Client: What is the starting design, and how does it sit on its target?

Consultant: It is a 120-residue nanobody modelled against an aspartyl protease. Which sequences are you working from?

Client: The target, possibly a single domain, is: MGLLYIQGTVTGPTGEQDTLQFLLDTGVIYTVLPLETWRKIRLKPQRSICCRLSDGTVLARKVAECHIRVTQGNRSTPVVLGEQNDEALLGMVTLEELGMVMNILTRRIQPLRMIIA

The starting nanobody is: QVQLQESGGGLVQAGGSLRLSCAASGSISNIPVMGWYRQAPGKQRELVAAILRSGLANYANSVKGRFTISRDNAANTVYLQMNSLKPEDTAVYYCNVLVRRGPGTFDFYWGQGTQVTVSS

In silico complex, binder last:
């Protein structure tokens, strides 16, 4: 399975935006924003949660909410505030909120056509 | 305010099975994520498995094929079926939920933990 990227625009609480290429990563629960991105859009930490890094290390990480827009839709979503060298990752919660589901049988990303209650 | 009640931990021999449960109660409107973390003595807390309202699940590599997470959305309850247990699975297991109440309003809640001990 190759790497899947999607372009997304994030908007902070004061209106600043940044447009990124997100790696779709079902190995993470929450979307991760790079340090430069969440600083540019002026996010402030709201909560903390334990996260697993790509090398298996577990750290407490800060979480905030921001708005994200992709071709398939837009939502406010919780994001992990990335540290130095963290990549932009689009995680499972954001994918579900946008109605995007990786169908294991088709091995492609597709928006759902059903309403999630 | 949300309360989490865990149950199902205990002592088991290697190769055995346990089933953990965690019920959420209180002021609950939306729980997008429910999951299990664990912490062994002297180690950091790590994700074991998480499950979304849709049933989409995520597992740590060390437990894939042995553990199964499930949830009952009507009962706000998450389960972890743990099979083929190993001494390395010995840890305190914590239930964790994300509760969302609206834009900018979300919190993580943790259970008090339940001890799982796997003897060799």
């Amino acid at each position: 399975m190759g790497l899947l990227y999607i372009q997304g625009t994030v908007t902070g609480p004061t209106g600043e935006q940044d447009t990124l290429q997100f790696l779709l990563d079902t190995g993470v629960i929450y979307t991760v924003l790079p340090l430069e991105t969440w600083r540019k859009i002026r996010l402030k930490p709201q909560r903390s949660i334990c996260c697993r890094l790509s090398d298996g290390t577990v750290l407490a990480r800060k979480v905030a909410e921001c708005h994200i827009r992709v071709t398939q839709g837009n939502r406010s979503t919780p994001v992990v505030l990335g540290e130095q060298n963290d990549e932009a990752l689009l995680g499972m919660v954001t994918l579900e909120e946008l109605g995007m589901v990786m169908n294991i049988l088709t091995r492609r990303i597709q928006p759902l056509r059903m309403i999630i209650a | 305010q949300v309360q989490l009640q865990e149950s199902g931990g205990g002592l088991v021999q290697a190769g055995g099975s346990l089933r953990l449960s965690c019920a959420a109660s209180g002021s609950i409107s939306n729980i997008p994520v429910m999951g299990w973390y664990r912490q062994a003595p002297g180690k950091q807390r790590e994700l074991v498995a998480a499950i979304l309202r849709s049933g989409l699940a995520n597992y740590a590599n060390s437990v894939k094929g042995r553990f199964t997470i499930s949830r009952d959305n009507a009962a706000n309850t998450v389960y972890l079926q743990m099979n083929s247990l190993k001494p390395e699975d010995t840890a305190v297991y914590y239930c964790n939920v994300l509760v969302r109440r609206g834009p900018g309003t979300f919190d993580f809640y943790w259970g008090q933990g339940t001890q799982v001990t796997v003897s060799s």

Consultant: I number each chain sequentially, without an antibody scheme. The structures and every shift in binding come from computation, and no experiment has checked them.

The nanobody's CDR2 lies against the target's helical Met92 and Glu96, while its Val33, Leu47 and Ala50 gather around target Ile29. In CDR3, Phe106 and Phe108 rest mainly on the target's strands, and Arg100 and Asp107 form salt bridges. Each step mutates the nanobody and is compared with the reference, the best design so far.

Client: What does Phe106→Ser do? That ring lies on target Gln46, Arg47, Val63, Ala64 and Glu65, with a backbone hydrogen bond to Arg47.

Consultant: The variant is predicted to bind more weakly, and it has no reliable pose. Serine could still offer the backbone bond, so the likely loss is the broad nonpolar surface covering those strands.

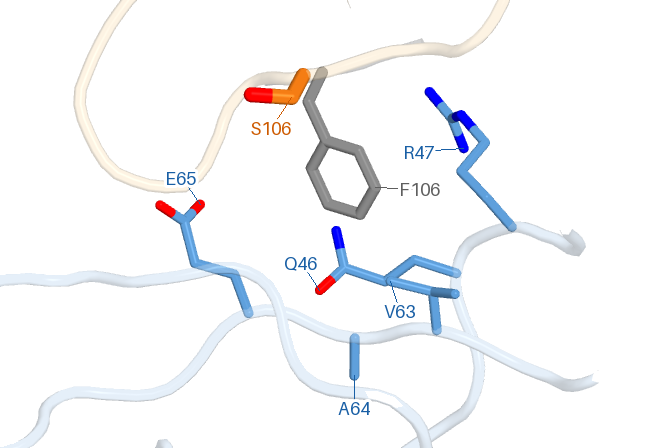
Phe106→Ser overlaid on the reference pose near target Arg47 and Val63, with the old side chain gray, the new one orange and target residues blue. In every panel, a dashed line is a polar contact in that particular model; the discussion ignores those that don't recur across predictions.

Client: How about Asn58→Gln with Arg100→Leu? Asn58 hydrogen-bonds to the backbone of target Thr26 and touches Met92; Arg100 pairs with target Glu65 and Glu97.

Consultant: Weaker binding is predicted, with the placement uncertain. Leucine cannot form salt bridges, and glutamine may overreach the backbone contact. Either could be responsible.

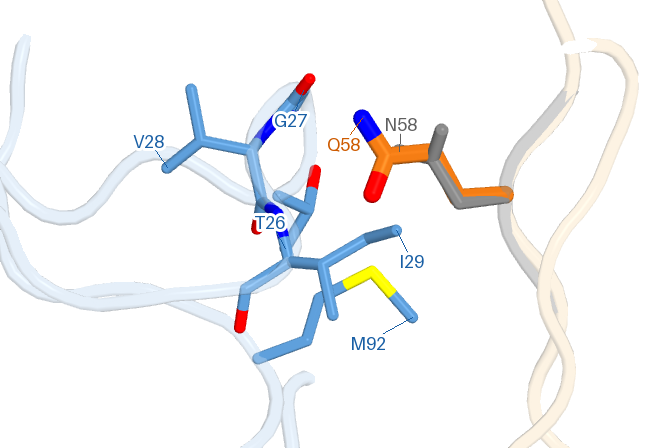
Asn58→Gln overlaid on the reference pose, beside target Thr26 and Met92.

Client: And Leu52→Val, where the CDR2 leucine leans on target Met92 and Glu96?

Consultant: This one is predicted to bind more tightly and becomes the reference. Valine keeps the same partners, so the contacts don't explain the gain. Perhaps a shorter side chain sits more comfortably against the helix.

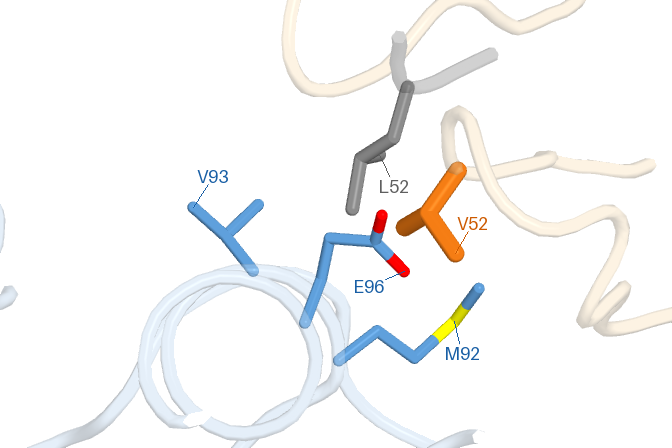
Leu52→Val with target Met92, Val93 and Glu96.

Client: Phe108 nestles among target Tyr30, Arg47, Ser48, Ile49 and Val63. What happens with Phe108→Ser?

Consultant: The prediction is much weaker binding, without a settled pose. A small polar side chain probably leaves this largely hydrophobic patch unfilled.

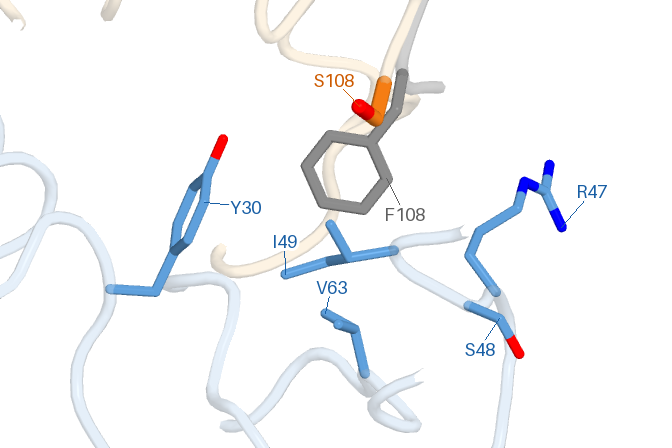
Phe108→Ser overlaid on the reference pose, among target Tyr30, Ile49 and Val63.

Client: Take Val52→Leu with Asn58→Glu. Val52 touches target Met92 and Glu96, and Asn58 still bonds to the Thr26 backbone.

Consultant: The pair is predicted to bind far more weakly, and no dependable pose emerges. Restoring leucine alone would simply give the starting design, which has a defined pose, so suspicion falls on glutamate. It brings a charge and lacks asparagine's hydrogen-bond donor.

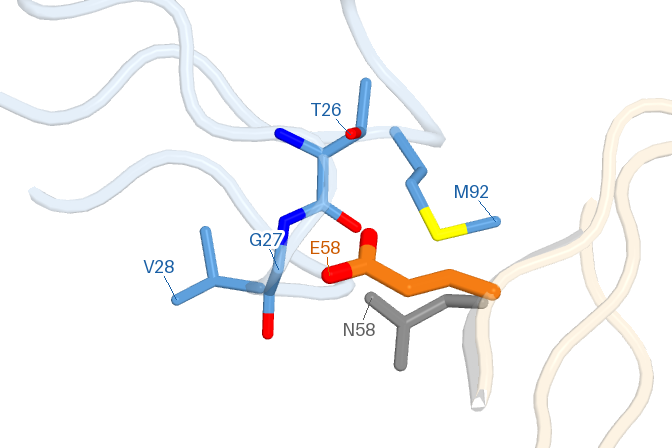
Asn58→Glu overlaid on the reference pose, near target Thr26 and Gly27.

Client: What about Gly104→Asp and Phe108→Trp? The glycine's backbone bonds to target Glu65, and Phe108 covers the patch around target Tyr30 and Ile49.

Consultant: Binding is expected to be much weaker, and the arrangement is unresolved. Aspartate may repel that glutamate, or tryptophan may be too bulky; this step cannot separate them.

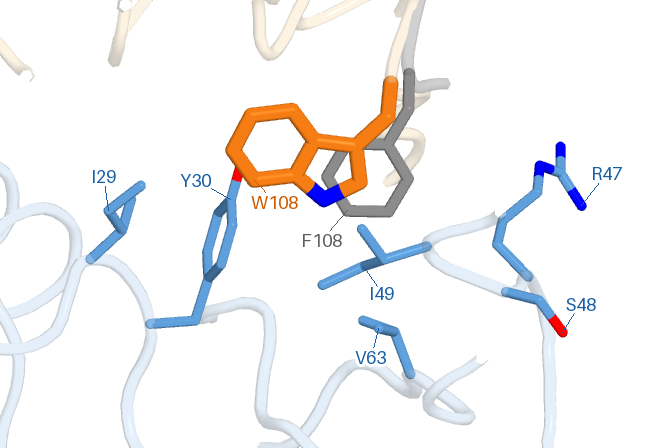
Phe108→Trp overlaid on the reference pose, with target Tyr30, Arg47 and Ile49.

Client: Suppose CDR2 takes Ala50→Phe and Leu56→Asn. Ala50 touches target Ile29, and Leu56 now meets target Thr26 and Val101.

Consultant: Together they are predicted to bind more tightly, so both join the reference. Phe50 spreads across target Gly27, Val28, Ile29 and Met92. Asn56 keeps the Val101 contact, while the nanobody's Asn58 lets go of Met92. The ring plausibly fills hydrophobic space that alanine leaves empty, though neither mutation is tried alone.

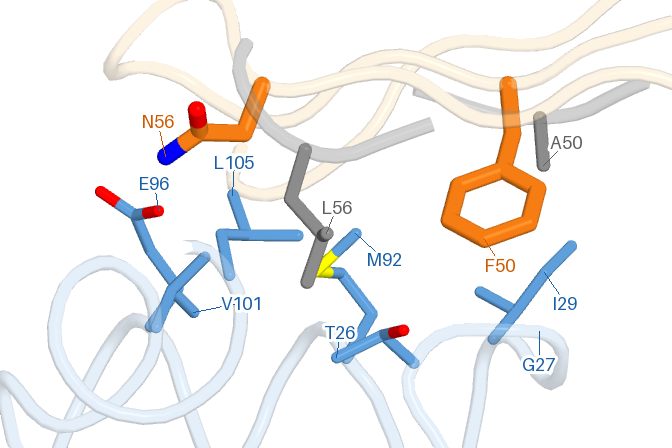
Ala50→Phe and Leu56→Asn with target Gly27, Ile29, Met92 and Val101.

Client: How do Val52→Ile and Arg101→Trp fare? Val52 sits on target Met92 and Glu96, while the nanobody's Arg101 has no lasting contact.

Consultant: They are predicted to bind much more weakly, with no trustworthy pose. Isoleucine might crowd the helix, in keeping with valine's advantage over leucine, but tryptophan could equally disturb CDR3.

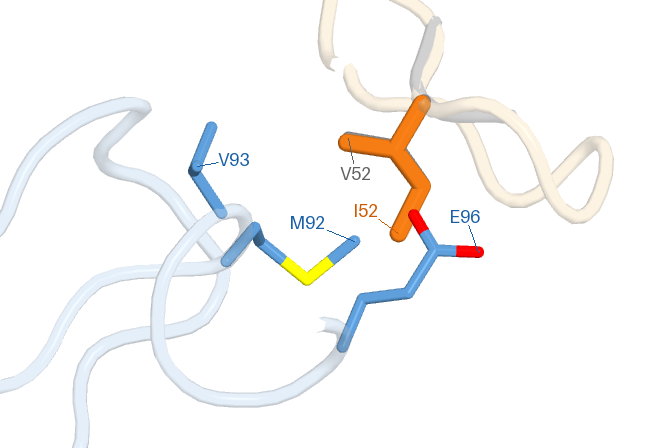
Val52→Ile beside target Met92, Val93 and Glu96.

Client: And Pro32→Thr with Asn56→Glu? Pro32, in CDR1, only grazes target Val93 and Glu97; Asn56 rests on target Val101.

Consultant: Here the model gives far weaker binding and no clear placement. Losing proline may loosen CDR1, and the added negative charge may sit badly near target Glu96.

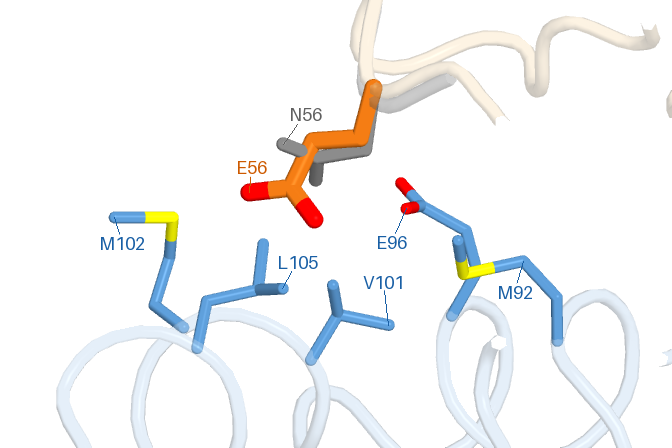
Asn56→Glu overlaid on the reference pose, near target Glu96 and Val101.

Client: Consider Val33→Ile and Phe108→His. Val33 contacts target Ile29, Tyr30 and Val93, and Phe108 shares that Tyr30 while reaching Ile49 and Val63.

Consultant: Much weaker binding is predicted, and the pose is in doubt. Histidine is probably too polar a substitute for phenylalanine, although the extra carbon at position 33 could also cause crowding.

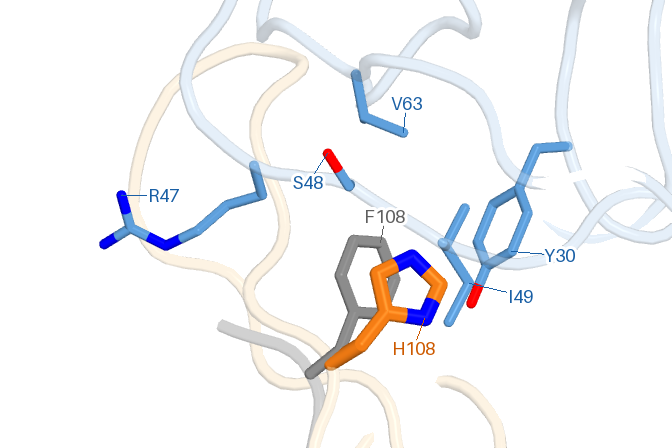
Phe108→His overlaid on the reference pose, among target Tyr30, Ile49 and Val63.

Client: What of Tyr59→Asn in CDR2 and Thr105→Ser in CDR3? Neither original residue holds a steady contact with the target.

Consultant: The variant is predicted to bind more tightly, and both mutations carry forward. The new residues make no steady contact either, so the interface offers no explanation. An indirect effect on loop shape is possible.

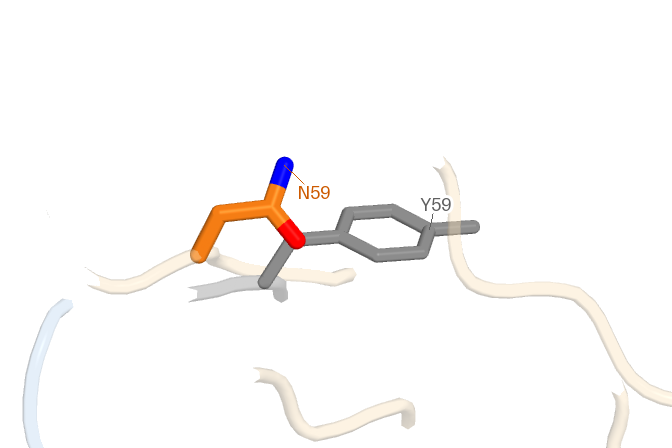
Tyr59→Asn, with no target residue near enough to draw.

Client: Now Val33→Met with Phe50→Met? Both original residues touch target Ile29, with Val33 also on Tyr30 and Val93, and Phe50 on Gly27, Val28 and Met92.

Consultant: This combination is predicted to bind far more weakly and finds no convincing pose. Methionine is hydrophobic too, so shape may be the issue: flexible chains replace a compact branch and a flat ring.

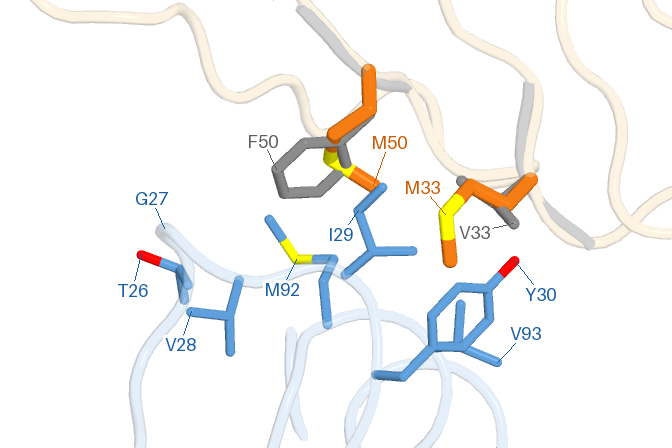
Val33→Met and Phe50→Met overlaid on the reference pose, around target Ile29, Tyr30 and Met92.

Client: What follows from Phe50→Tyr and Gly104→Arg? Phe50 lies between the target's Ile29 loop and Met92, and Gly104 bonds to target Glu65.

Consultant: Predicted binding is much weaker, with the pose undetermined. Tyrosine's hydroxyl may find no partner. Arginine should complement the glutamate, yet it fares poorly in this pair, as aspartate does in its own. Position 104 may need glycine's flexibility, though neither replacement is isolated.

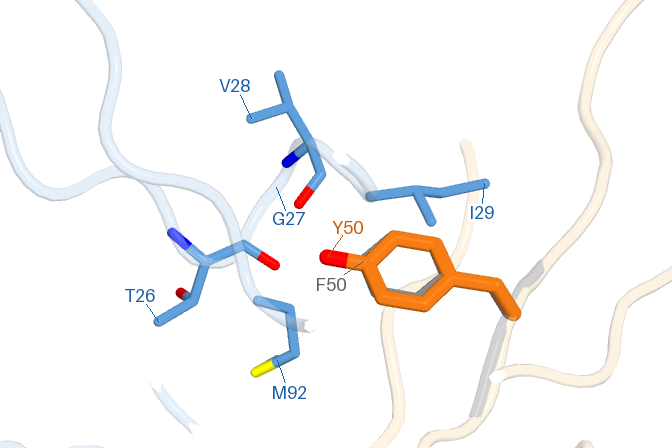
Phe50→Tyr overlaid on the reference pose, with target Gly27, Ile29 and Met92.

Client: How about Phe50→Ala with Asn58→Leu? Phe50 spans target Gly27 to Ile29 and Met92; Asn58 bonds to the Thr26 backbone and touches Gly27.

Consultant: It is predicted to bind more weakly. Ala50 reaches only target Ile29, while Leu58 covers Gly27, Val28 and Met92 but gives up the hydrogen bond. The nanobody's Asn56 also leaves target Val101. Leucine seems to take over some of the ring's packing without making up for the losses.

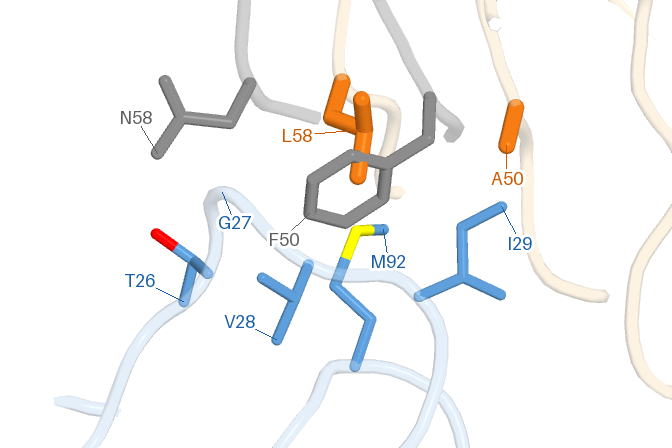
Phe50→Ala and Asn58→Leu with target Thr26, Gly27, Ile29 and Met92.

Client: And Phe50→Trp plus Phe106→Arg? The first ring sits on target Ile29 and Met92, the second on target Gln46, Arg47, Val63 and Ala64.

Consultant: The prediction is far weaker binding, with no firm placement. Tryptophan may overfill its space, and arginine puts a positive charge beside target Arg47. Either might unseat the nanobody.

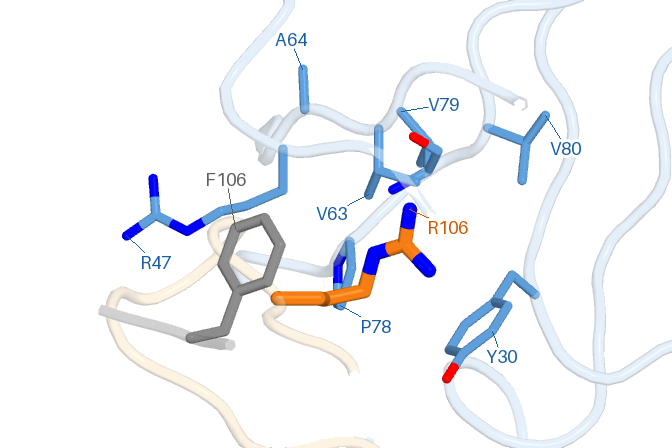
Phe106→Arg overlaid on the reference pose, near target Arg47, Val63 and Ala64.

Client: What about Phe50→Gly and Pro103→Gly? Phe50 covers the target's Ile29 loop and Met92, while Pro103 just brushes target Glu65.

Consultant: These are predicted to bind much more weakly. Gly50 scarcely reaches target Ile29 and Met92, and Gly103 has no steady contact. The nanobody's framework gains contacts, including a salt bridge to target Arg52, but its Gly104 loses the bond to Glu65 and its Asn56 slips off Val101. An emptied pocket and a floppier CDR3 could both contribute.

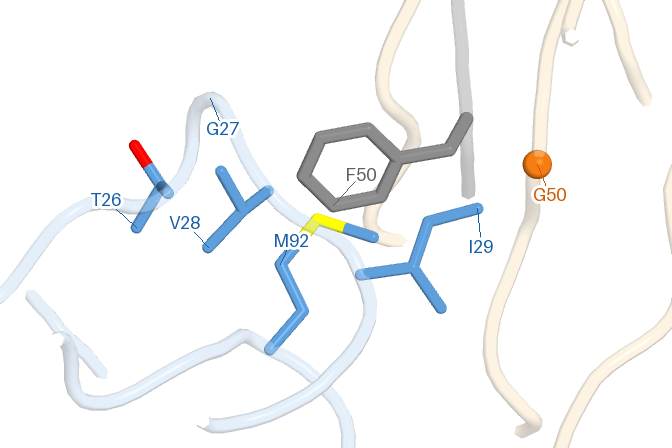
Phe50→Gly with target Gly27, Val28, Ile29 and Met92.

Client: Take Asn58→Tyr with Phe106→Leu. Asn58 meets target Thr26 and Gly27; Phe106 rests on the strands around target Arg47 and Val63.

Consultant: Far weaker binding is expected, and the pose is unreliable. Tyrosine may be too large to sit against that loop, while leucine offers the strands less surface than a ring.

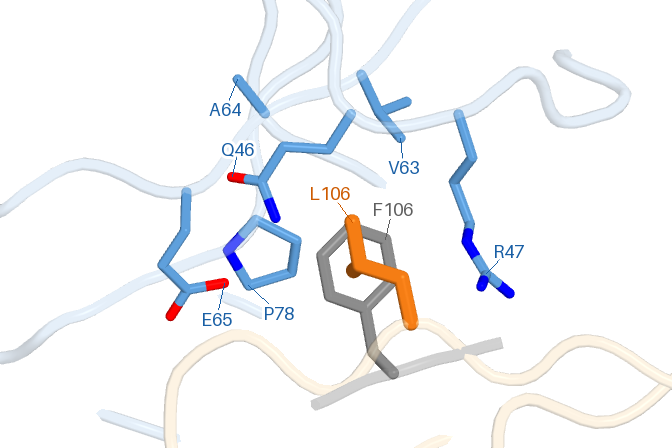
Phe106→Leu with target Gln46, Arg47, Val63 and Ala64.

Client: And Phe106→Leu alone, on that same patch of target Gln46, Arg47, Val63 and Ala64?

Consultant: It is predicted to bind more weakly. Leucine keeps those contacts and the backbone bond to Arg47, and adds target Glu65 and Pro78. However, the nanobody's Gly104 loses its hydrogen bond and its Asn56 leaves target Val101, so the ring may help hold the wider interface in position. The milder decline suggests that Tyr58 adds its own penalty in the previous step.

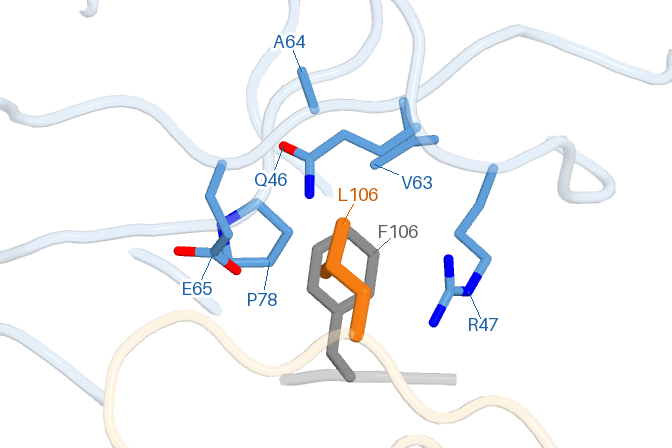
Phe106→Leu with target Arg47, Val63, Glu65 and Pro78.

Client: Which design comes out best overall?

Consultant: The one carrying Ala50→Phe, Leu52→Val, Leu56→Asn, Tyr59→Asn and Thr105→Ser. It is predicted to bind much more tightly than the start, although its modelled interface is only moderately certain.

Its sequence is: QVQLQESGGGLVQAGGSLRLSCAASGSISNIPVMGWYRQAPGKQRELVAFIVRSGNANNANSVKGRFTISRDNAANTVYLQMNSLKPEDTAVYYCNVLVRRGPGSFDFYWGQGTQVTVSS

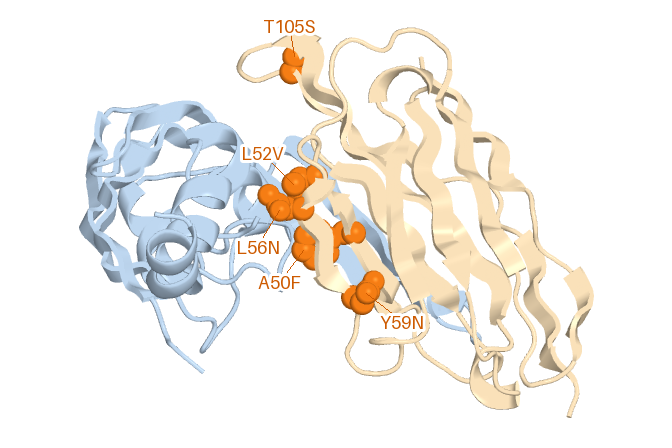
The final complex, with the target pale blue, the nanobody pale orange and side chains that differ from the start as orange spheres.

Client: So what does this target want from a binder?

Consultant: The predictions favor well-fitted hydrophobic side chains: Phe50 over target Ile29 and Met92, Phe106 on the strands at Arg47 and Val63, and Phe108 against Tyr30 and Ile49. Compact valines suit nanobody positions 33 and 52, though only 52 is changed alone.

Around these, the favored design keeps polar links: Asn58 to the target's Thr26 backbone, Ser54 to Glu96, Gly104 to Glu65, Arg100 to Glu65 and Glu97, and Asp107 to Arg47. Ser54 and Asp107 are never varied, so their importance is inferred from contacts alone.

The predictions argue against shrinking the phenylalanines or replacing Asn58. More tentatively, because the evidence comes from paired mutations, they disfavor larger or more polar rings at 50 and 108, extra bulk at 33, and charged residues at 56, 104 and 106.